# Designing a minibinder against a winged helix-turn-helix regulator

A protein surface rich in arginine poses an awkward chemical problem. Its side chains are long, flexible, charged and well hydrated, so a binder has to compensate for the water it displaces and the motion it restricts. The site considered here mixes arginines with threonine, histidine and tyrosine across helices and loops. It belongs to a winged helix-turn-helix transcriptional regulator from Candidatus Woesearchaeota, and the sequence shown may be one domain of that protein.

Target sequence: MKGTIYLEAFINRGNNRKQILKALLKGRKTQAELHKTTGMYRTHVRRTLLELMEKRVVKCQNPKDRTNKWYEITELGKEVLGKLE

The starting design, a helical minibinder of 64 residues: MSEDEIEDMLFAFMEAQIPYLSRKQNDEIFDEYDRIMALKISTKEKGERVMELMKKVLVIAKNN

Modelled complex:
Amino acid sequence: MKGTIYLEAFINRGNNRKQILKALLKGRKTQAELHKTTGMYRTHVRRTLLELMEKRVVKCQNPKDRTNKWYEITELGKEVLGKLE
Amino acid sequence: MSEDEIEDMLFAFMEAQIPYLSRKQNDEIFDEYDRIMALKISTKEKGERVMELMKKVLVIAKNN
């Protein structure tokens, strides 16, 4: 279905976006874990997560926590990433 | 200053420091940041320690 084509293009334009989504397929992760898994700078991890959350392909499980926030790929994110594979 | 504001401040600062730090230095600074934010101390104290960390980073970046 073509209802996700702009989102597919958005994610496909950025290697960082794909790397973060692929890492989250294995389960939820913190920013620090994503940094270690992907090798991206922490600032780039945070920026990429915020972009992906804005597009609703990632969500934060515990947005109110003062420490270690957990991020997970959404069903929409899995759908979009699957179309790019 | 909230914890979110402390994070915004540190991350904006560190983005500017990328060209002047080694990868290892950058990673170690974020390890220390994570340690500070995990302490059971007031948000005010966290902010003070993060500001001190940023001052140390400036010295490190100047010496590279």

All structures and effects here come from computing and comparing predicted interfaces, and none is measured. Each trial makes one or more mutations in the parent sequence, meaning the best binder design up to that point.

## 1. Ile18→Gln + Asp34→Asn

The binder's Ile18, on helix 1, rests against target Tyr41, while Asp34, on helix 2, forms a salt bridge with target Arg42. With Ile18→Gln + Asp34→Asn, predicted binding deteriorates sharply versus the parent sequence, which is retained.

The variant cannot be placed reliably on the target, so its contacts are unknown. Making a hydrophobic contact polar and neutralizing a salt bridge could each be costly, and this trial does not separate them.

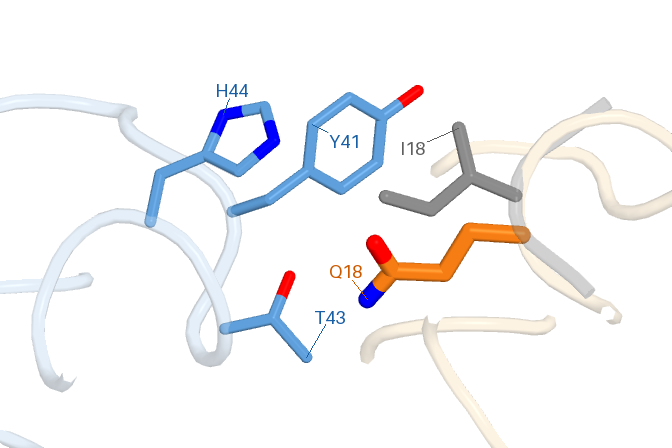
Ile18→Gln laid onto the parent's pose, with the old side chain in gray, the new one in orange, and target Tyr41, Thr43 and His44 in blue. The close-ups each come from a single predicted structure, whose polar contacts are dashed; some don't hold up in repeat predictions, and the text doesn't count them.

## 2. Phe11→Leu + Glu15→Ser

On binder helix 1, Phe11 lies against target Arg42, Thr43 and Arg46. One turn along, Glu15 touches and hydrogen-bonds to target Thr43 and pairs with target Arg47. The prediction is that Phe11→Leu + Glu15→Ser renders the binder far less potent at binding than the parent sequence, and the pair is dropped.

No dependable bound structure emerges. Leucine lacks the broad ring and serine is short and uncharged, so packing and charge pairing may suffer together.

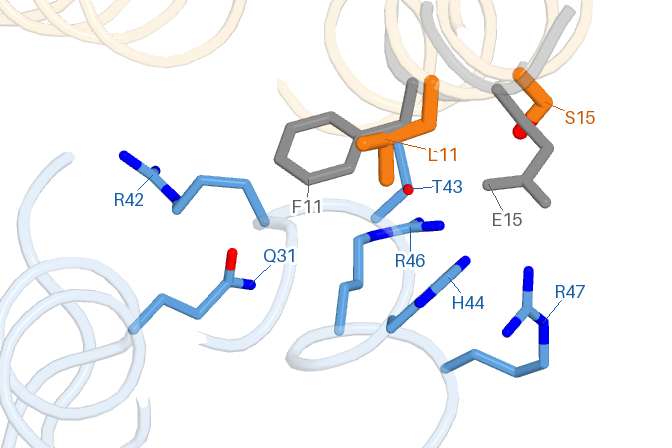
Phe11→Leu + Glu15→Ser laid onto the parent's pose, with target Gln31, Arg42, Thr43, His44, Arg46 and Arg47.

## 3. Asp34→Ser

This mutation replaces the helix 2 carboxylate that pairs with target Arg42. Compared with the parent sequence, Asp34→Ser produces much looser modelled binding, so Asp34 stays.

Ser34 makes no lasting contact with the target, and a salt bridge appearing between binder Glu3 and target Arg66 does not compensate. The charge opposite Arg42 seems important, and its removal may also have contributed in trial 1.

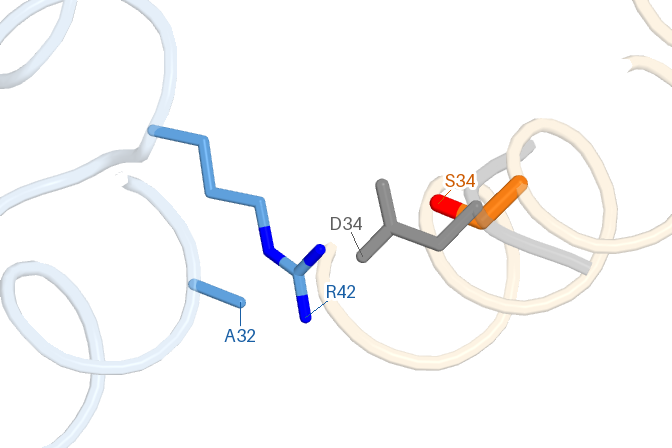
Asp34→Ser, with target Ala32 and Arg42.

## 4. Glu7→Ile

Glu7, on binder helix 1, lies along target Arg46 and forms a salt bridge with it. The Glu7→Ile variant's predicted affinity sinks far below that of the parent sequence, and the mutation is discarded.

The model finds no trustworthy placement for this variant. Isoleucine offers hydrocarbon surface but no partner for a guanidinium group, which makes the missing charge a likely cause.

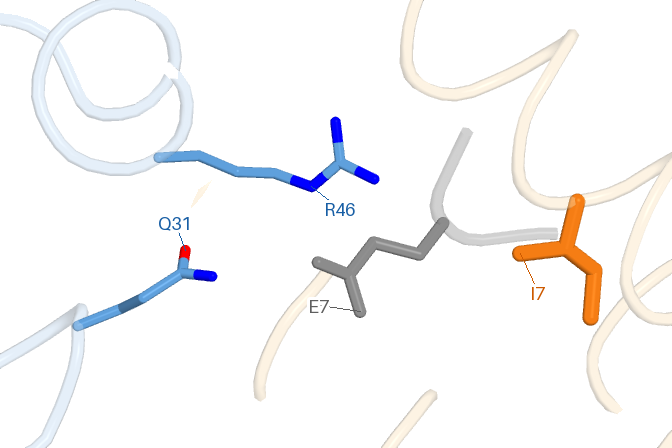
Glu7→Ile laid onto the parent's pose, with target Gln31 and Arg46.

## 5. Met37→Gln

Met37, on binder helix 2, only grazes Thr67 in a target loop. With Met37→Gln, computed binding improves over the parent sequence, and Gln37 is carried forward.

Glutamine touches Thr67 just as lightly, so the contacts do not explain the gain. An amide may simply suit this polar edge of the site better than a thioether.

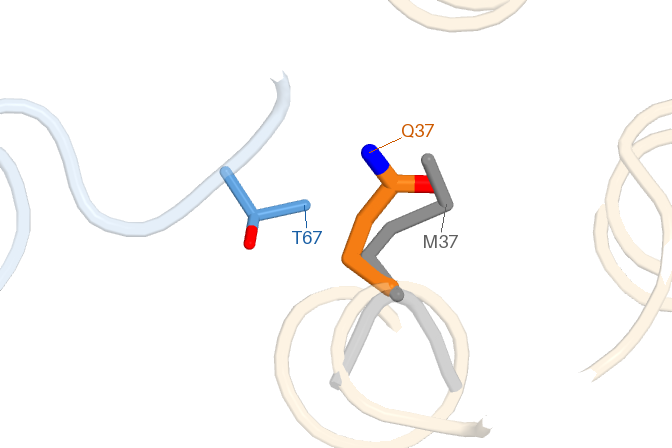
Met37→Gln, with target Thr67.

## 6. Glu7→Gln + Phe11→Tyr

Binder Glu7 pairs with target Arg46, and binder Phe11 covers that arginine along with target Arg42 and Thr43. Glu7→Gln + Phe11→Tyr is expected to leave the binder much less potent at binding than the parent sequence, and neither mutation is kept.

Tyr11 preserves the ring's packing and adds a hydrogen bond to target Gln31, whereas Gln7 hardly reaches Arg46. The lost salt bridge is the more plausible cause, although this trial alone cannot establish that.

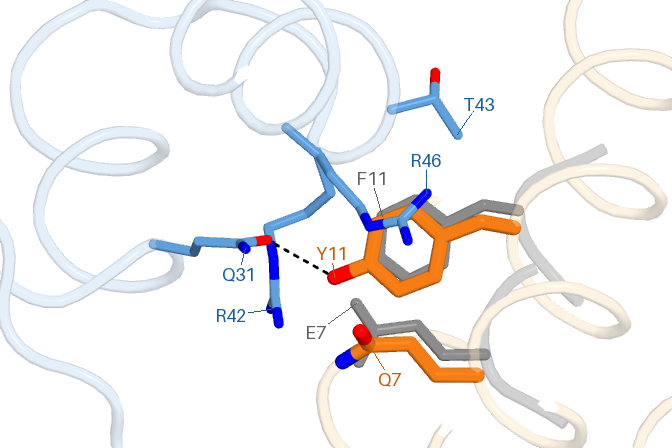
Glu7→Gln + Phe11→Tyr, with target Gln31, Arg42, Thr43 and Arg46.

## 7. Asn26→Gln

Asn26, on binder helix 2, sits against the target's loop residue Tyr41. In the model, Asn26→Gln makes the binder far less sticky toward the target than the parent sequence, so Asn26 remains.

The bound arrangement is too uncertain to read contacts from. Glutamine carries the same amide one methylene farther out, which suggests that length matters beside Tyr41.

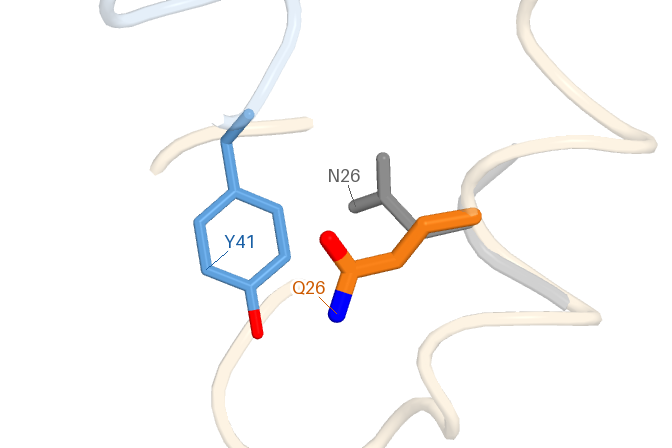
Asn26→Gln laid onto the parent's pose, with target Tyr41.

## 8. Phe11→Met

A flexible thioether chain replaces the binder ring that spans target Arg42, Thr43 and Arg46. Against the parent sequence, Phe11→Met produces looser predicted binding and is set aside.

Met11 still meets Thr43 and Arg46 but loses Arg42. Hydrophobicity alone appears insufficient here, perhaps because a flat, rigid ring can reach both arginines at once.

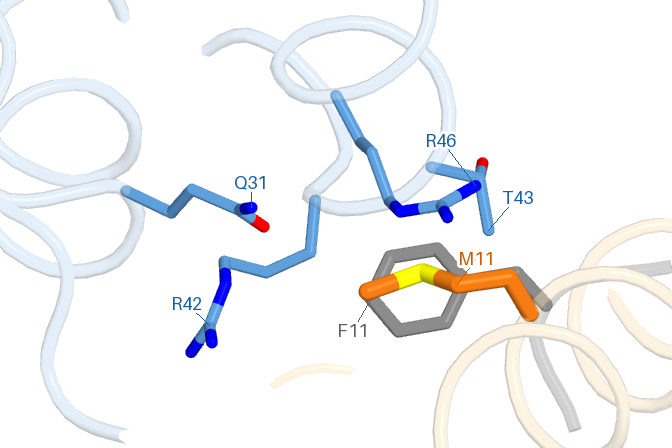
Phe11→Met, with target Gln31, Arg42, Thr43 and Arg46.

## 9. Phe11→Asp

The same binder ring, lying on target Arg42, Thr43 and Arg46, now gives way to a short acid. The Phe11→Asp variant's computed affinity falls far below that of the parent sequence, and Phe11 stays.

Asp11 touches Thr43 and Arg46 and forms a salt bridge with the latter. However, it misses Arg42, and binder Glu15 loses its hydrogen bond to Thr43. Arg46 already has acidic partners in binder Glu7 and Asp8, so another probably adds too little to replace the ring.

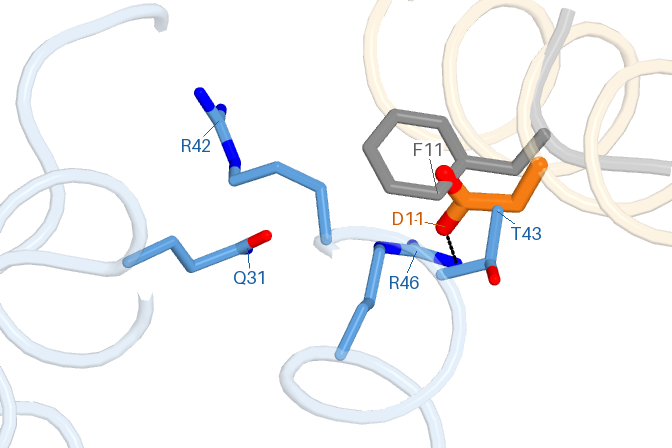
Phe11→Asp, with target Gln31, Arg42, Thr43 and Arg46.

## 10. Lys46→Phe

Lys46, on binder helix 3, makes only glancing contact with target Thr67. With Lys46→Phe, modelled binding improves over the parent sequence, and Phe46 is carried forward alongside Gln37.

The new ring settles against target Arg66. Around it, binder Gln37 gains a hydrogen bond to the Arg66 backbone, and the backbones of binder Leu39 and Ile41 also hydrogen-bond to that arginine. Exchanging a positive charge for an aromatic face probably lets Arg66 nestle in where these polar groups can reach it.

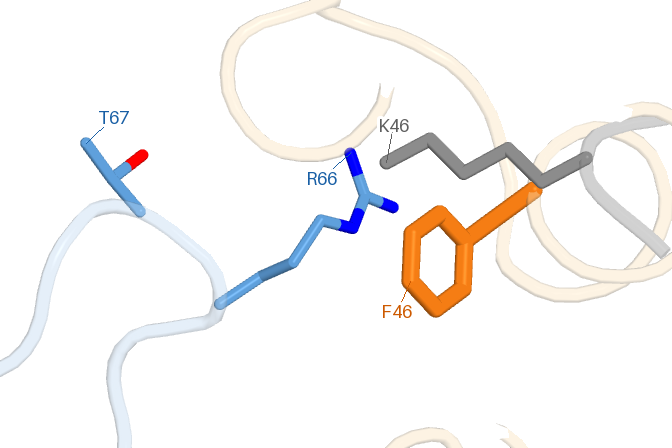
Lys46→Phe, with target Arg66 and Thr67.

## 11. Asn26→Gln + Arg49→Lys

Binder Asn26 contacts target Tyr41, while Arg49, on binder helix 3, has no persistent target partner. Asn26→Gln + Arg49→Lys is predicted to render the binder far less potent at binding than the parent sequence, and both are dropped.

Gln26 still touches Tyr41, and Lys49 remains unengaged. Binder Asp4 gains a salt bridge with target Lys69, and binder Ile18 reaches target Thr43, so the contacts do not account for the decline. Trial 7 casts suspicion on Gln26 without clearing Lys49.

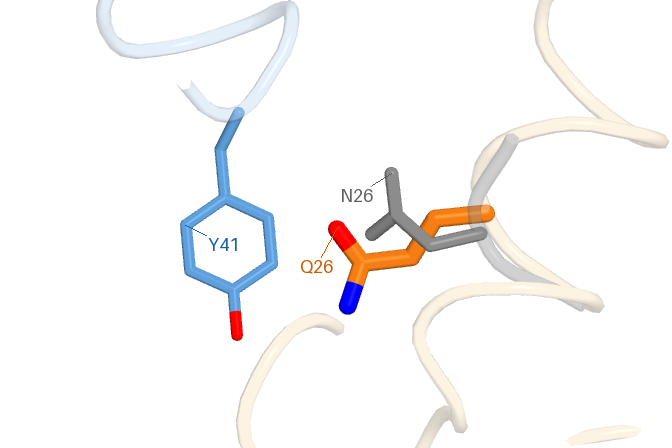
Asn26→Gln, with target Tyr41.

## 12. Glu15→Asp

This mutation shortens the helix 1 acid that engages target Thr43 and Arg47. As modelled, Glu15→Asp leaves the binder about as sticky toward the target as the parent sequence, which keeps Glu15.

Asp15 maintains the packing and hydrogen bond at Thr43 and the salt bridge with Arg47, while binder Ile18 picks up contact with target His44. The carboxylate seems to matter more than the length of its stalk.

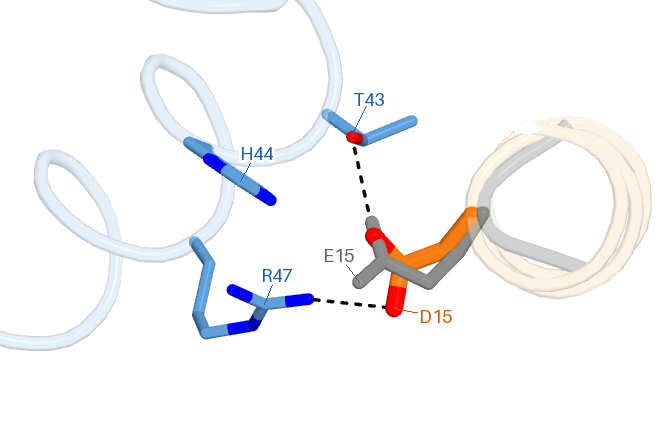
Glu15→Asp, with target Thr43, His44 and Arg47.

## 13. Phe30→Ala

Phe30, on binder helix 2, presses against target Arg42 and Thr43. Compared with the parent sequence, Phe30→Ala gives looser computed binding and is not kept.

Ala30 touches only Arg42. Binder Glu15 also loses its hydrogen bond to Thr43, and binder Phe46 comes away from target Arg66. The ring at position 30 may therefore help set how the whole binder sits, beyond supplying local packing.

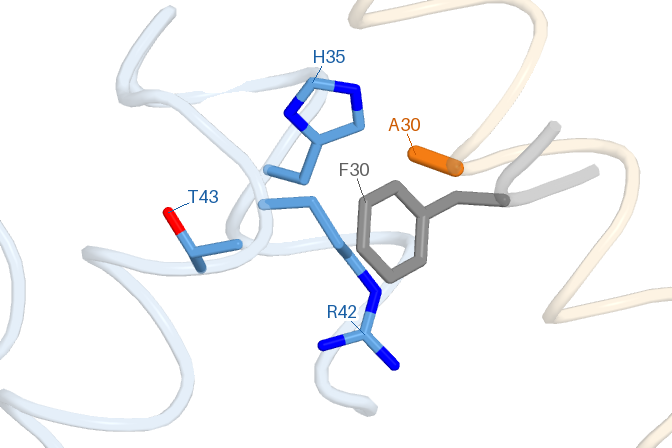
Phe30→Ala, with target His35, Arg42 and Thr43.

## 14. Glu3→Asp + Asp4→Asn

Near the start of binder helix 1, Glu3 lies against target Arg66 and pairs with its charge, while Asp4 just brushes target Arg46 and Lys69. The predicted affinity of Glu3→Asp + Asp4→Asn rises above that of the parent sequence, and both mutations are carried forward.

Asp3 keeps the same interactions with Arg66. Asn4 hydrogen-bonds to Lys69 and to the backbone of target Pro63. Unlike a carboxylate, an amide can donate a hydrogen bond to a backbone carbonyl, which may explain the gain, but neither mutation is tested alone.

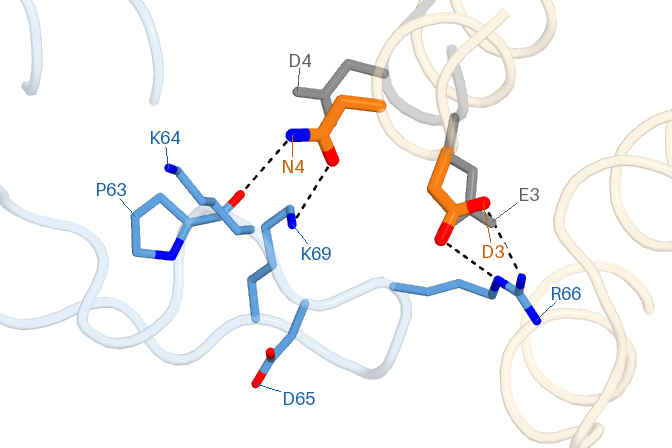
Glu3→Asp + Asp4→Asn, with target Pro63, Lys64, Asp65, Arg66 and Lys69.

## 15. Asn26→Gln

Binder Asn26 still rests on target Tyr41, now in a design containing Asp3, Asn4, Gln37 and Phe46. With Asn26→Gln, predicted binding deteriorates versus this parent sequence, and Asn26 is retained.

Gln26 holds on to Tyr41, but binder Ile18 shifts from Tyr41 to target Thr43, and binder Glu15 loses its hydrogen bond to Thr43. The longer side chain may nudge the interface out of register. Every variant carrying it fares worse than its parent.

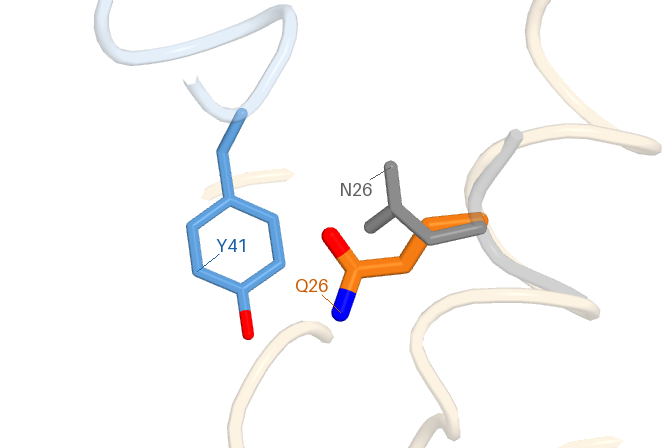
Asn26→Gln, with target Tyr41.

## 16. Phe46→Gly

This mutation removes the helix 3 side chain that lies against target Arg66. Phe46→Gly is expected to make the binder far less potent at binding than the parent sequence, so Phe46 stays.

No credible bound arrangement is found. Glycine offers Arg66 no side chain to rest on, and its flexibility may also destabilize the helix, so the loss need not reflect the ring's contact alone.

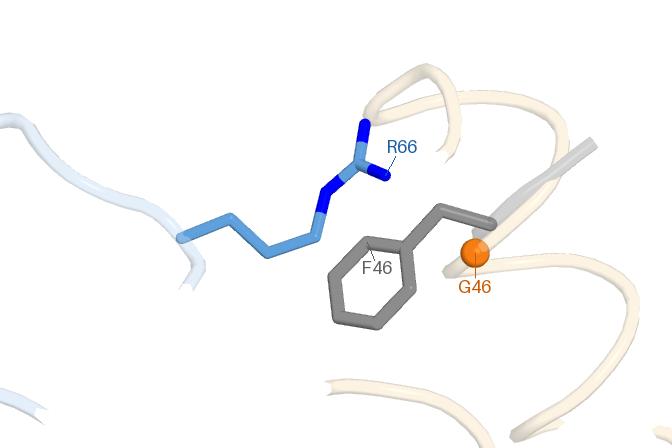
Phe46→Gly laid onto the parent's pose, with target Arg66.

## 17. Phe11→Tyr

Here a hydroxyl is added to the binder ring that covers target Arg42, Thr43 and Arg46. In the prediction, Phe11→Tyr leaves the binder roughly as sticky as the parent sequence, which keeps Phe11.

Tyr11 retains the packing and hydrogen-bonds to target Gln31 and Arg42. Those bonds may only repay the cost of taking the hydroxyl out of water. This tolerance points to Glu7→Gln as the main liability in trial 6, although the parent sequence differs.

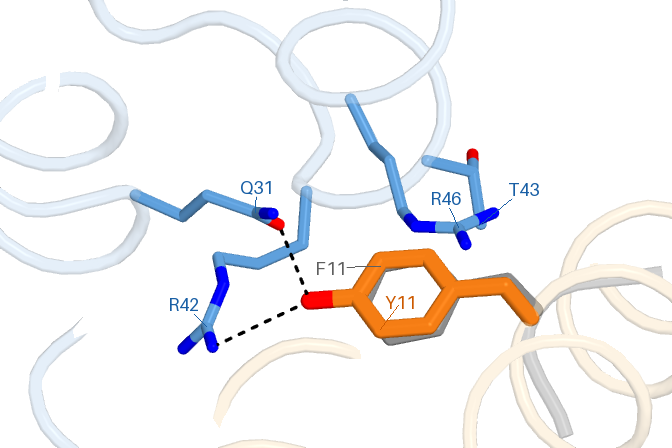
Phe11→Tyr, with target Gln31, Arg42, Thr43 and Arg46.

## 18. Glu7→Asp

Binder Glu7 meets target Arg46 through both packing and a salt bridge. Compared with the parent sequence, Glu7→Asp produces about equivalent modelled binding, and Glu7 stays.

Asp7 gives up the packing but keeps the salt bridge. Taken with the isoleucine and glutamine variants, this suggests that negative charge is the main requirement at position 7.

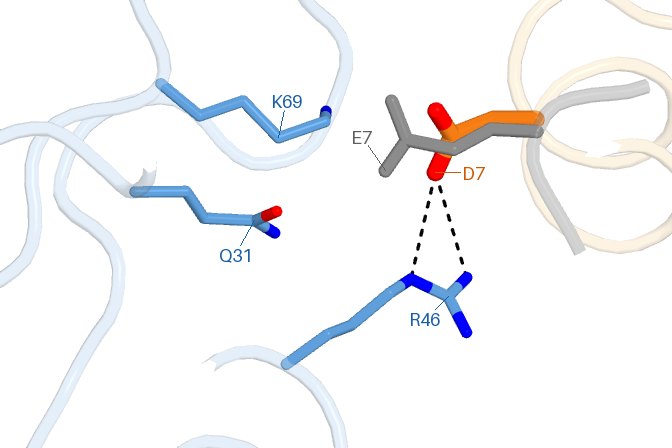
Glu7→Asp, with target Gln31, Arg46 and Lys69.

## 19. Phe11→Leu + Phe46→Tyr

Binder Phe11 spans target Arg42, Thr43 and Arg46, and binder Phe46 supports target Arg66. The computed affinity of Phe11→Leu + Phe46→Tyr sinks far below that of the parent sequence, and the pair is discarded.

Tyr46 still lies against Arg66, but Leu11 reaches only Arg46, and binder Glu15 loses its hydrogen bond to Thr43. Leucine is the likelier cause, given the other nonaromatic residues tried at position 11, though a cost from Tyr46 cannot be excluded.

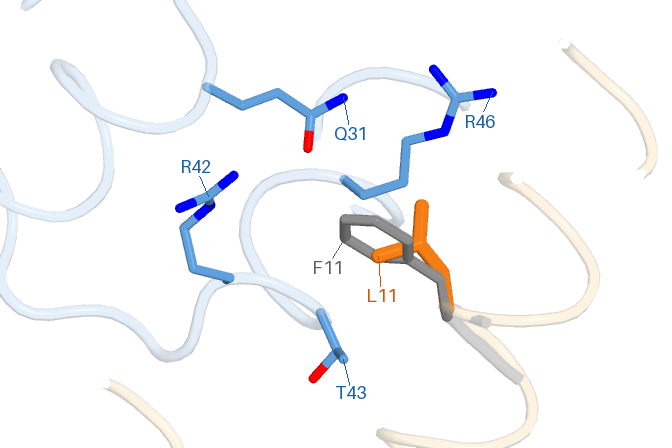
Phe11→Leu, with target Gln31, Arg42, Thr43 and Arg46.

## The resulting design

The best design overall comes from trial 14 and carries Glu3→Asp + Asp4→Asn + Met37→Gln + Lys46→Phe. Its predicted binding is far better than that of the starting design, and its interface is modelled with confidence.

Final sequence: MSDNEIEDMLFAFMEAQIPYLSRKQNDEIFDEYDRIQALKISTKEFGERVMELMKKVLVIAKNN

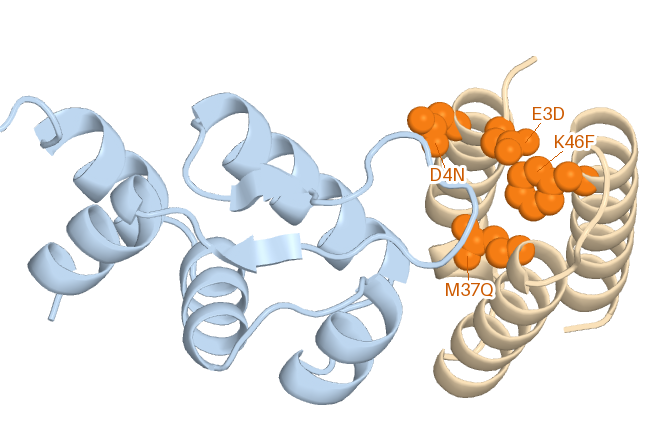
The whole final complex, with the target in pale blue, the binder in pale orange, and side chains that differ from the start as orange spheres.

## What this target wants from a binder

The predictions favor an aromatic center over target Arg42, Thr43 and Arg46. Binder position 11 accepts phenylalanine or tyrosine, and position 30 does better with phenylalanine than with alanine.

Around that center, they favor acids facing the target's arginines: binder position 7 opposite Arg46, position 15 opposite Arg47, and position 34 opposite Arg42. Either aspartate or glutamate serves at 7 and 15. Binder Asp8 also pairs with Arg46 but is never varied. Target Tyr41 is met by binder Ile18, Arg23 and Asn26, of which only Asn26 is tested alone, and there the shorter amide is preferred.

The predicted gains all come from binder positions facing the target loop from Pro63 to Lys69. The favored combination surrounds target Arg66 with a ring at binder position 46, an acid at 3, an amide at 37 and the loop backbone at 39 and 41. An asparagine at 4 reaches target Pro63 and Lys69.

The predictions argue against neutralizing binder positions 7 or 34, lengthening Asn26, stripping the side chain from 30 or 46, and replacing the ring at 11 with a nonaromatic residue, even one that forms a new salt bridge.